Client: What is the target, and where does the binder sit?

Consultant: It is a ribbon-helix-helix CopG domain-containing protein from an uncultured bacterium. The site runs mostly along helices, with a hydrophobic stretch between more polar patches.

Client: Here is the target sequence: MALERLQVNIESALLKQIDEYAELLHITRTAAVSVLLSRALQAEKLTDSLSAVIDACKAGQAAREAQGSAGE

And the starting minibinder, of 87 residues: SLAKRELRRFVEELFDAFEEKAAESLADIESEEKLREIKEEAARAWIRMIKANVKSDPEFRALLSEEEIEEIVDELGEEFLRELRSQ

The predicted pose of the binder on its target:
């Protein structure tokens, strides 16, 4: 497991929120940042598939409608 | 618990993402009835995907049992579907 340093400037209000989260969980600021970023990236990755899910349902509805017309 | 609160927050964010994407992707559907049908079918698929994702996530599984995850996602999913049907 390789660790790399990340150095960024963020709004002080956001840093306060991160520190509150860390305190609530009894973890370090560094651990809190890692957990929060991992969760955000997980949500983003899952959300990338939303268009495909919705498009599949659109196609299914169109197909059912076309079959209903033809098969009557 | 704190883990349950975080799971609820995660799932609710994903439902918000669904609403935004559905509004964009289904803007061309003119029939209110077809729109509702497609949206509900897609929402049910999305709920299944969210549940599978959380159940396979080591961080959530370290803090919550499979049964706890399923219960929370199902509860939030049923609430979400109820809201969609009322649109």
């Amino acid at each position: 497991m390789a660790l790399e340093r990340l150095q960024v400037n963020i709004e002080s209000a956001l840093l306060k929120q991160i520190d509150e989260y860390a305190e609530l969980l009894h973890i370090t600021r560094t651990a809190a940042v890692s957990v929060l970023l991992s969760r955000a990236l997980q949500a983003e990755k899952l959300t990338d598939s939303l268009s495909a899910v919705i498009d599949a349902c659109k196609a299914g509805q169109a197909a059912r409608e076309a079959q209903g017309s033809a098969g009557e | 618990s704190l883990a349950k609160r975080e799971l609820r927050r995660f799932v609710e964010e994903l439902f918000d993402a669904f609403e935004e994407k559905a509004a964009e992707s289904l803007a061309d559907i003119e029939s209110e009835e077809k729109l509702r049908e497609i949206k509900e079918e897609a929402a049910r698929a999305w709920i299944r995907m969210i549940k599978a994702n959380v159940k396979s996530d080591p961080e959530f599984r370290a803090l919550l049992s499979e049964e706890e995850i399923e219960e929370i996602v199902d509860e939030l999913g049923e609430e979400f579907l109820r809201e969609l049907r009322s649109q």

Consultant: All structures and effects on binding here are computed, not measured. Each variant is built on the best design so far, called the reference, and compared with it.

Client: Where does I38Q+E41Y land relative to the reference?

Consultant: Below it, in the prediction. In the binder's second helix, Gln38 loses isoleucine's contact with target Cys57, while Tyr41 gives up a salt bridge to target Arg64. Either loss could matter, and the starting design stays.

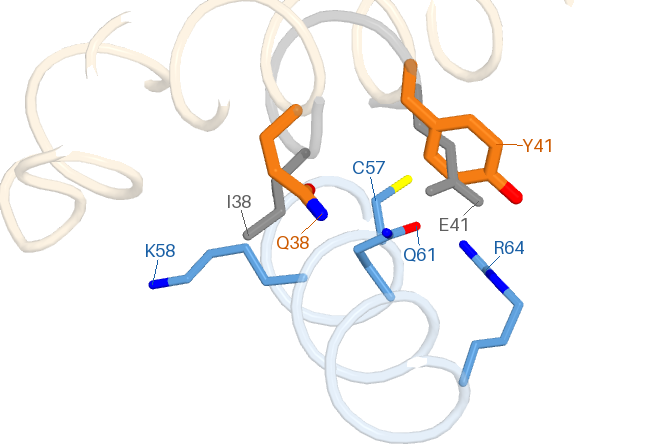
I38Q+E41Y beside target Cys57, Lys58, Gln61 and Arg64, with old side chains gray, new ones orange and target residues blue. These views use one predicted model apiece and draw its polar contacts as dashes; a bond that most other predictions lack is treated as absent in the text.

Client: Good or bad for binding: F10K+K21M+L26F+F60R?

Consultant: Very bad, the prediction says. Binder Phe10 and Phe60 both lie against target Arg39, whereas their replacements find no stable contact, plausibly because positive charges repel that arginine. Binder Met21 and Phe26 retain their predecessors' contacts, so they look less responsible.

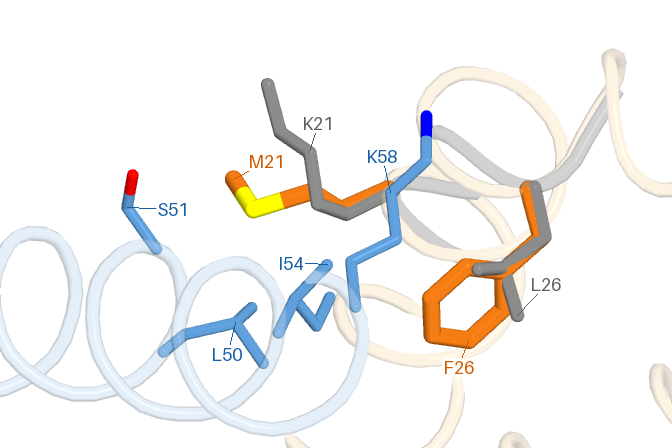
K21M+L26F near target Leu50, Ser51, Ile54 and Lys58, with the old binder overlaid on the new pose.

Client: Does the binder bind better with A22G+D57S?

Consultant: No, predicted binding is about the same, so the reference stays. In a binder loop, Ser57 hydrogen-bonds to target Gln42 as aspartate does, suggesting the charge is dispensable. Binder position 22 only grazes the target either way.

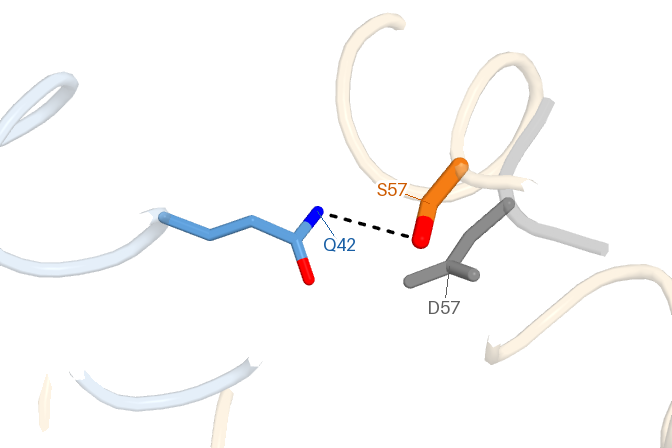
D57S beside target Gln42.

Client: Is L14P+D28H good or bad news for binding?

Consultant: Bad news, as modelled. Binder Leu14 rests on target Ala43 and Leu46; proline hardly reaches the latter and may distort the first helix. Binder His28 also loses aspartate's salt bridge to target Lys58.

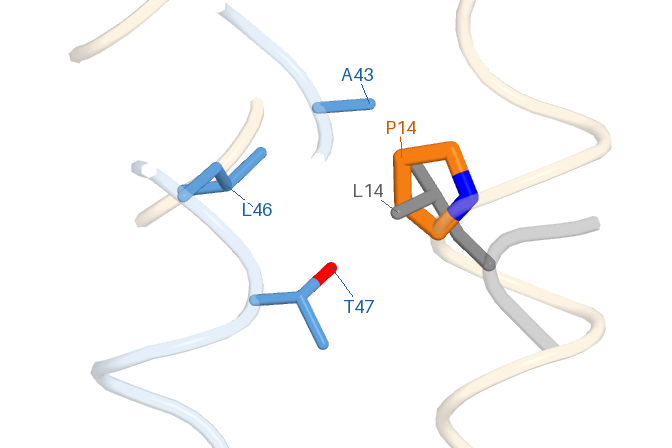
L14P near target Ala43, Leu46 and Thr47.

Client: Does K21M+A22Y+D28Q+W46I weaken or strengthen binding?

Consultant: It greatly weakens predicted binding. In the reference, binder Lys21 and Trp46 cover target Leu50, and binder Asp28 pairs with target Lys58. The variant cannot be placed reliably on the target, so there are no new contacts to explain the drop.

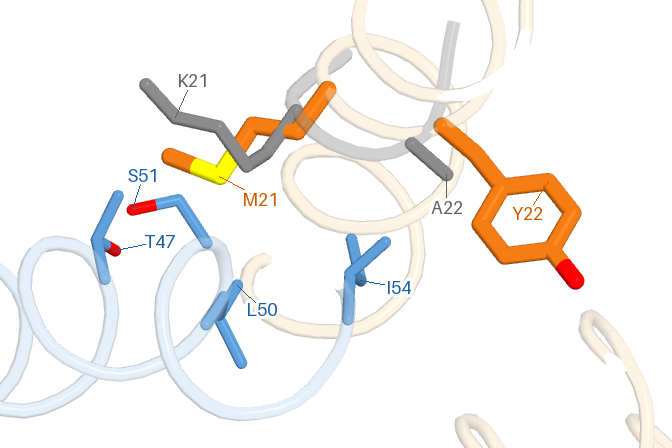
K21M+A22Y with target Thr47, Leu50, Ser51 and Ile54.

Client: Where does R5E+S25K+E37R+N53S stand against the reference?

Consultant: On par in the prediction, and it is not kept. Binder Lys25 adds a hydrogen bond to target Ser51 and a salt bridge to target Asp55, while binder Glu5 loses arginine's contact with target Leu24. These may offset each other, or each may matter little.

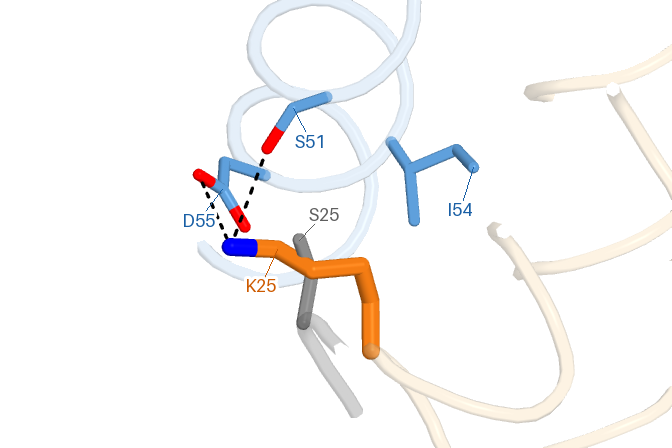
S25K beside target Ser51, Ile54 and Asp55.

Client: Is L14Q+F18I+K21E+W46F good or bad for binding?

Consultant: Bad, by a large predicted margin. Binder positions 14, 18 and 46 lose contact with target Ala43, Ile54 and Thr47, respectively. Polar Gln14 and acidic Glu21 on the binder may also suit this hydrophobic stretch poorly, but the four effects cannot be separated.

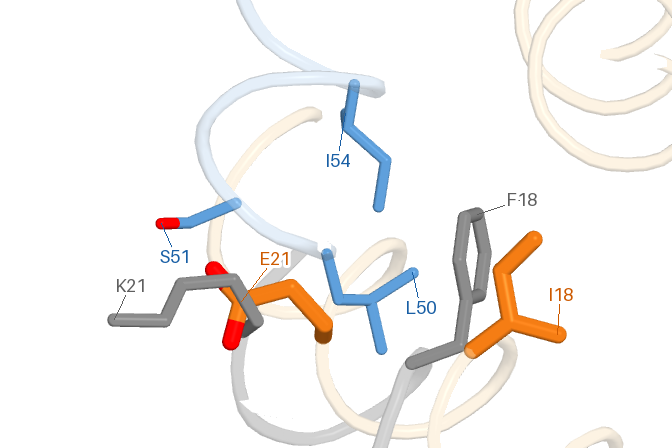
K21E+F18I near target Leu50, Ser51 and Ile54.

Client: Is binding better with L2Q+E6M+F10I+L14Q?

Consultant: No, it is predicted to be far worse. Binder Met6 cannot form glutamate's salt bridge to target Arg39. Binder Ile10 still meets that arginine but lacks phenylalanine's reach to target Gln42 and Ala43, and binder Gln14 leaves Ala43 too. The first helix seems to need that coverage.

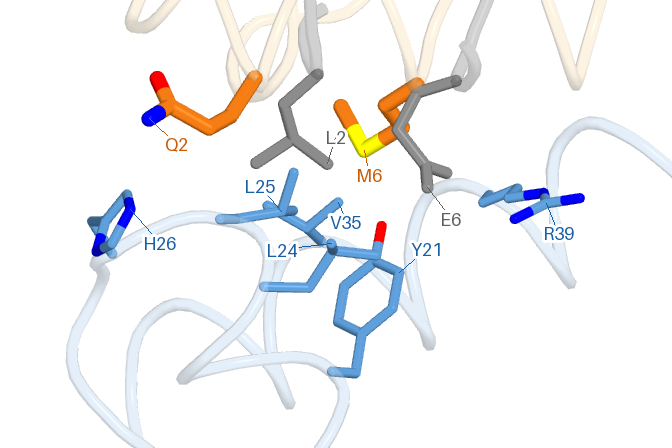
E6M+L2Q near target Tyr21, Leu24, Leu25 and Arg39.

Client: What is the news for binding with E37S+A45L?

Consultant: Neither good nor bad in the prediction, so the reference holds. The larger binder Leu45 settles against target Val53, which alanine only brushes, without evident benefit. Binder position 37 stays at the fringe, near target Gln61.

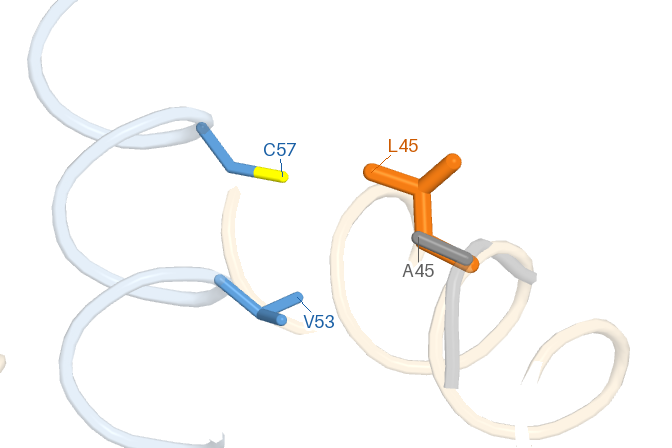
A45L beside target Val53 and Cys57.

Client: Does A17Q+I38E strengthen or weaken binding?

Consultant: It sharply weakens modelled binding. Binder Ile38 spans target Cys57, Lys58 and Gln61, but glutamate keeps only the last. Binder Gln17 gains contact with target Thr47. As with I38Q, a polar group seems a poor substitute for isoleucine's hydrocarbon, though neither mutation comes alone.

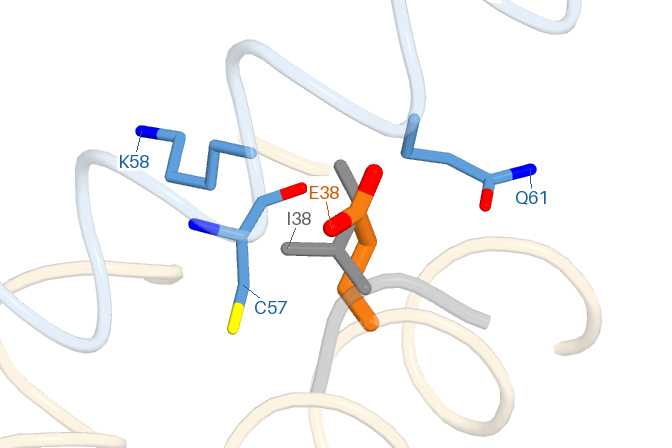
I38E beside target Cys57, Lys58 and Gln61.

Client: Where does W46F+F60W land relative to the reference?

Consultant: Above it in predicted binding, and it becomes the new reference. In the binder's third helix, Trp60 stays against target Arg39 and adds a hydrogen bond to target Gln42, which phenylalanine's ring cannot donate. Binder Phe46 leaves target Thr47 but still covers target Leu46 and Leu50. The new bond may help, though the credit belongs to the pair.

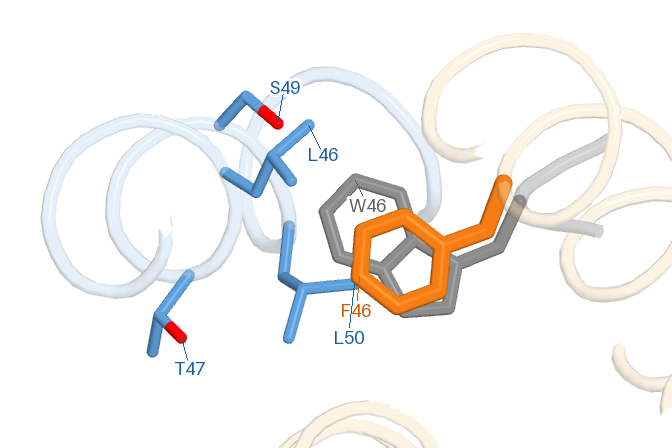
W46F among target Leu46, Thr47, Ser49 and Leu50.

Client: Good or bad for binding: A22W+V54H?

Consultant: Very bad, as computed. Binder His54 gains a hydrogen bond to target Gln42 while binder Asn53 loses one. Binder Trp22, like alanine, scarcely reaches target Ile54. The contacts do not explain so large a drop; the added bulk might disturb the binder's own packing.

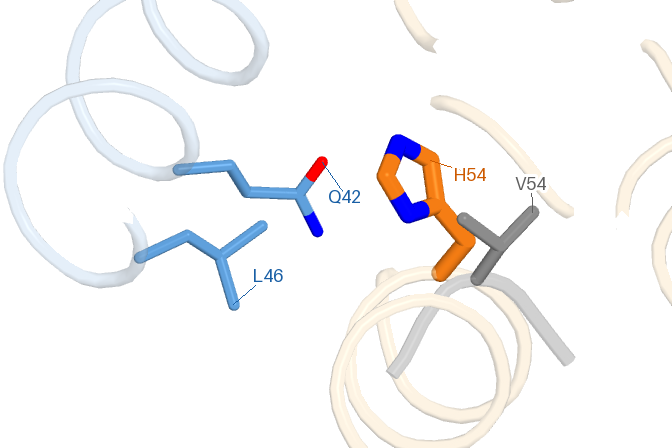
V54H near target Gln42 and Leu46.

Client: Does the binder hold the target better with F18H+F46A?

Consultant: No, about the same by prediction, and it is not adopted. Binder His18 keeps target Ile54 but loses Leu50, and binder Ala46 gives up close packing with target Leu46 and Leu50. Binder Leu14 now reaches target Leu50, perhaps compensating. An aromatic ring at binder position 46 appears optional.

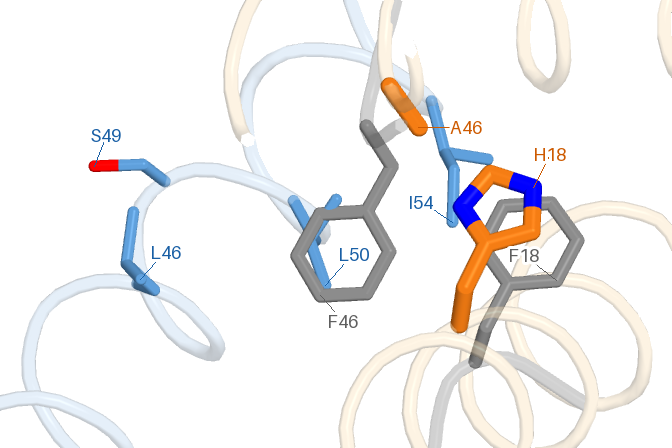
F18H+F46A near target Leu46, Ser49, Leu50 and Ile54.

Client: Is K34H+P58L good or bad news for binding?

Consultant: Neither, in the prediction, so the reference is unchanged. Binder His34 trades lysine's salt bridge with target Glu65 for hydrogen bonds to target Gln61 and Glu65, apparently an even exchange. Neither proline nor leucine at binder position 58 makes a lasting contact.

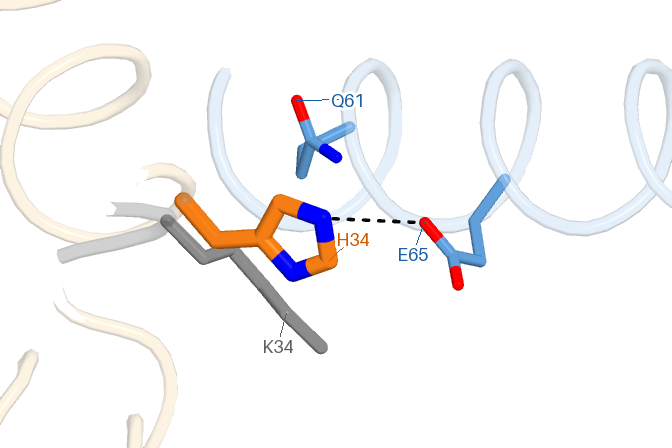
K34H beside target Gln61 and Glu65.

Client: Does E6K+A17Y+N53K+V54Q weaken or strengthen binding?

Consultant: It is expected to weaken it. Reversing the charge at binder position 6 removes the salt bridge to target Arg39. Binder Lys53 loses asparagine's hydrogen bonds to target Gln42, though binder Gln54 supplies one. Target Leu46 also loses contact with binder positions 10, 14 and 53, which a new contact from binder Met49 may not offset.

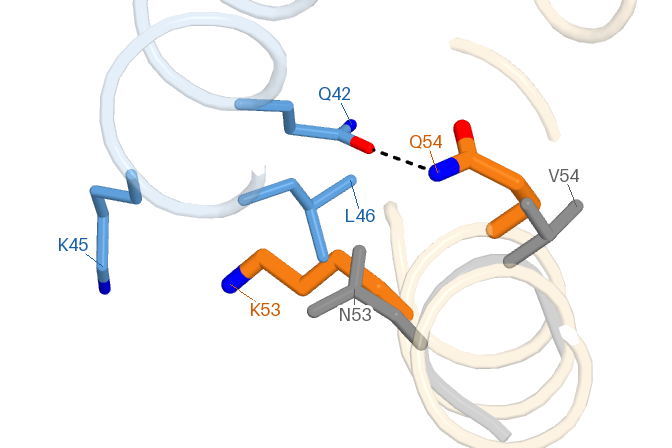
N53K+V54Q near target Gln42, Lys45 and Leu46.

Client: How does L2I+E6F+F10N+A17V compare with the reference?

Consultant: It is predicted to fall below it. Binder Phe10 spans target Arg39, Gln42, Ala43 and Leu46, whereas the small, polar asparagine only skims the arginine. Binder Phe6 meets target Tyr21 and Leu25 but forfeits the salt bridge, and binder Trp60 loses its hydrogen bond. Those losses probably outweigh the new packing.

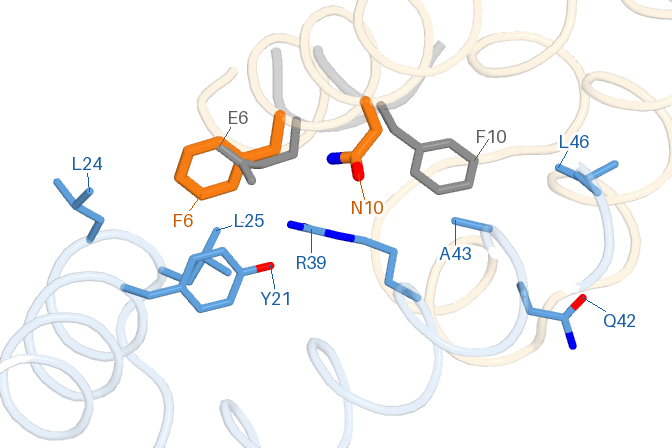
F10N+E6F near target Tyr21, Leu25, Arg39, Gln42, Ala43 and Leu46.

Client: Good or bad for binding: L2P+E37R+P58R+E59N?

Consultant: Good, in the prediction, and it becomes the reference. Binder Glu59 hydrogen-bonds to target Ser34; asparagine bonds to both Ser34 and Ser38 and nestles against target Val35. Its neutral amide, able to donate and accept hydrogen bonds, may suit those serines better. Binder Arg58 newly reaches target Met1, binder Pro2 keeps target Leu24 but loses Leu25, and binder Arg37 remains peripheral. The third helix is the likeliest source of the gain, though no mutation is isolated.

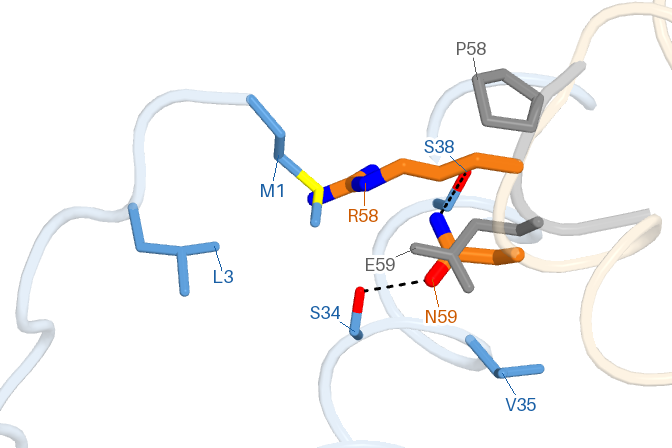
E59N+P58R near target Met1, Ser34, Val35 and Ser38.

Client: Which design is best overall?

Consultant: The one carrying W46F+F60W and L2P+E37R+P58R+E59N. It is predicted to bind far better than the start, with a confidently modelled interface.

Its sequence is: SPAKRELRRFVEELFDAFEEKAAESLADIESEEKLRRIKEEAARAFIRMIKANVKSDRNWRALLSEEEIEEIVDELGEEFLRELRSQ

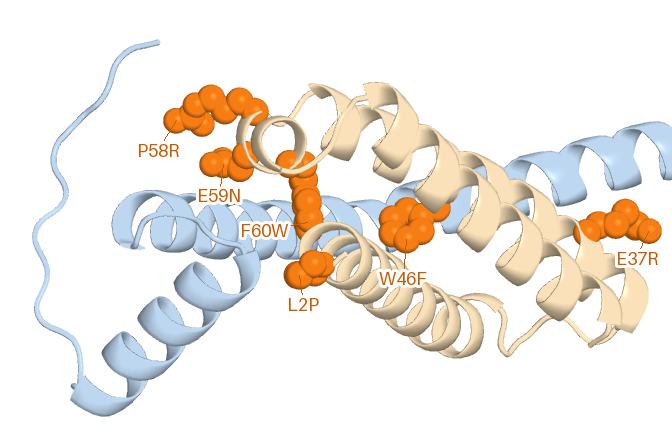
The final complex, with the target pale blue, the binder pale orange and side chains that differ from the start as orange spheres.

Client: What does this target want from a binder?

Consultant: The predictions favor hydrophobic coverage along its helices: binder Phe10 and Leu14 around target Ala43, and binder Ile38 against target Cys57 and Lys58. Binder Phe18 and Phe46 cover target Leu50 in between, but tolerate joint replacement by histidine and alanine.

Around that strip, they favor matched polar partners: acids at binder positions 6, 28 and 41 for target Arg39, Lys58 and Arg64, and the long Lys21 side chain of the binder across target Leu50 and Ser51. In the binder's third helix, they prefer Trp60, which both packs and donates a hydrogen bond, with Asn59 facing the target's serines and Arg58 reaching its first residue.

They disfavor added positive charge facing target Arg39, smaller or polar replacements for binder Phe10, polar residues at binder positions 14 and 38, proline at 14 and large rings at 22. Since the mutations come in groups, each preference is an inference, and an extra contact alone does not ensure better predicted binding.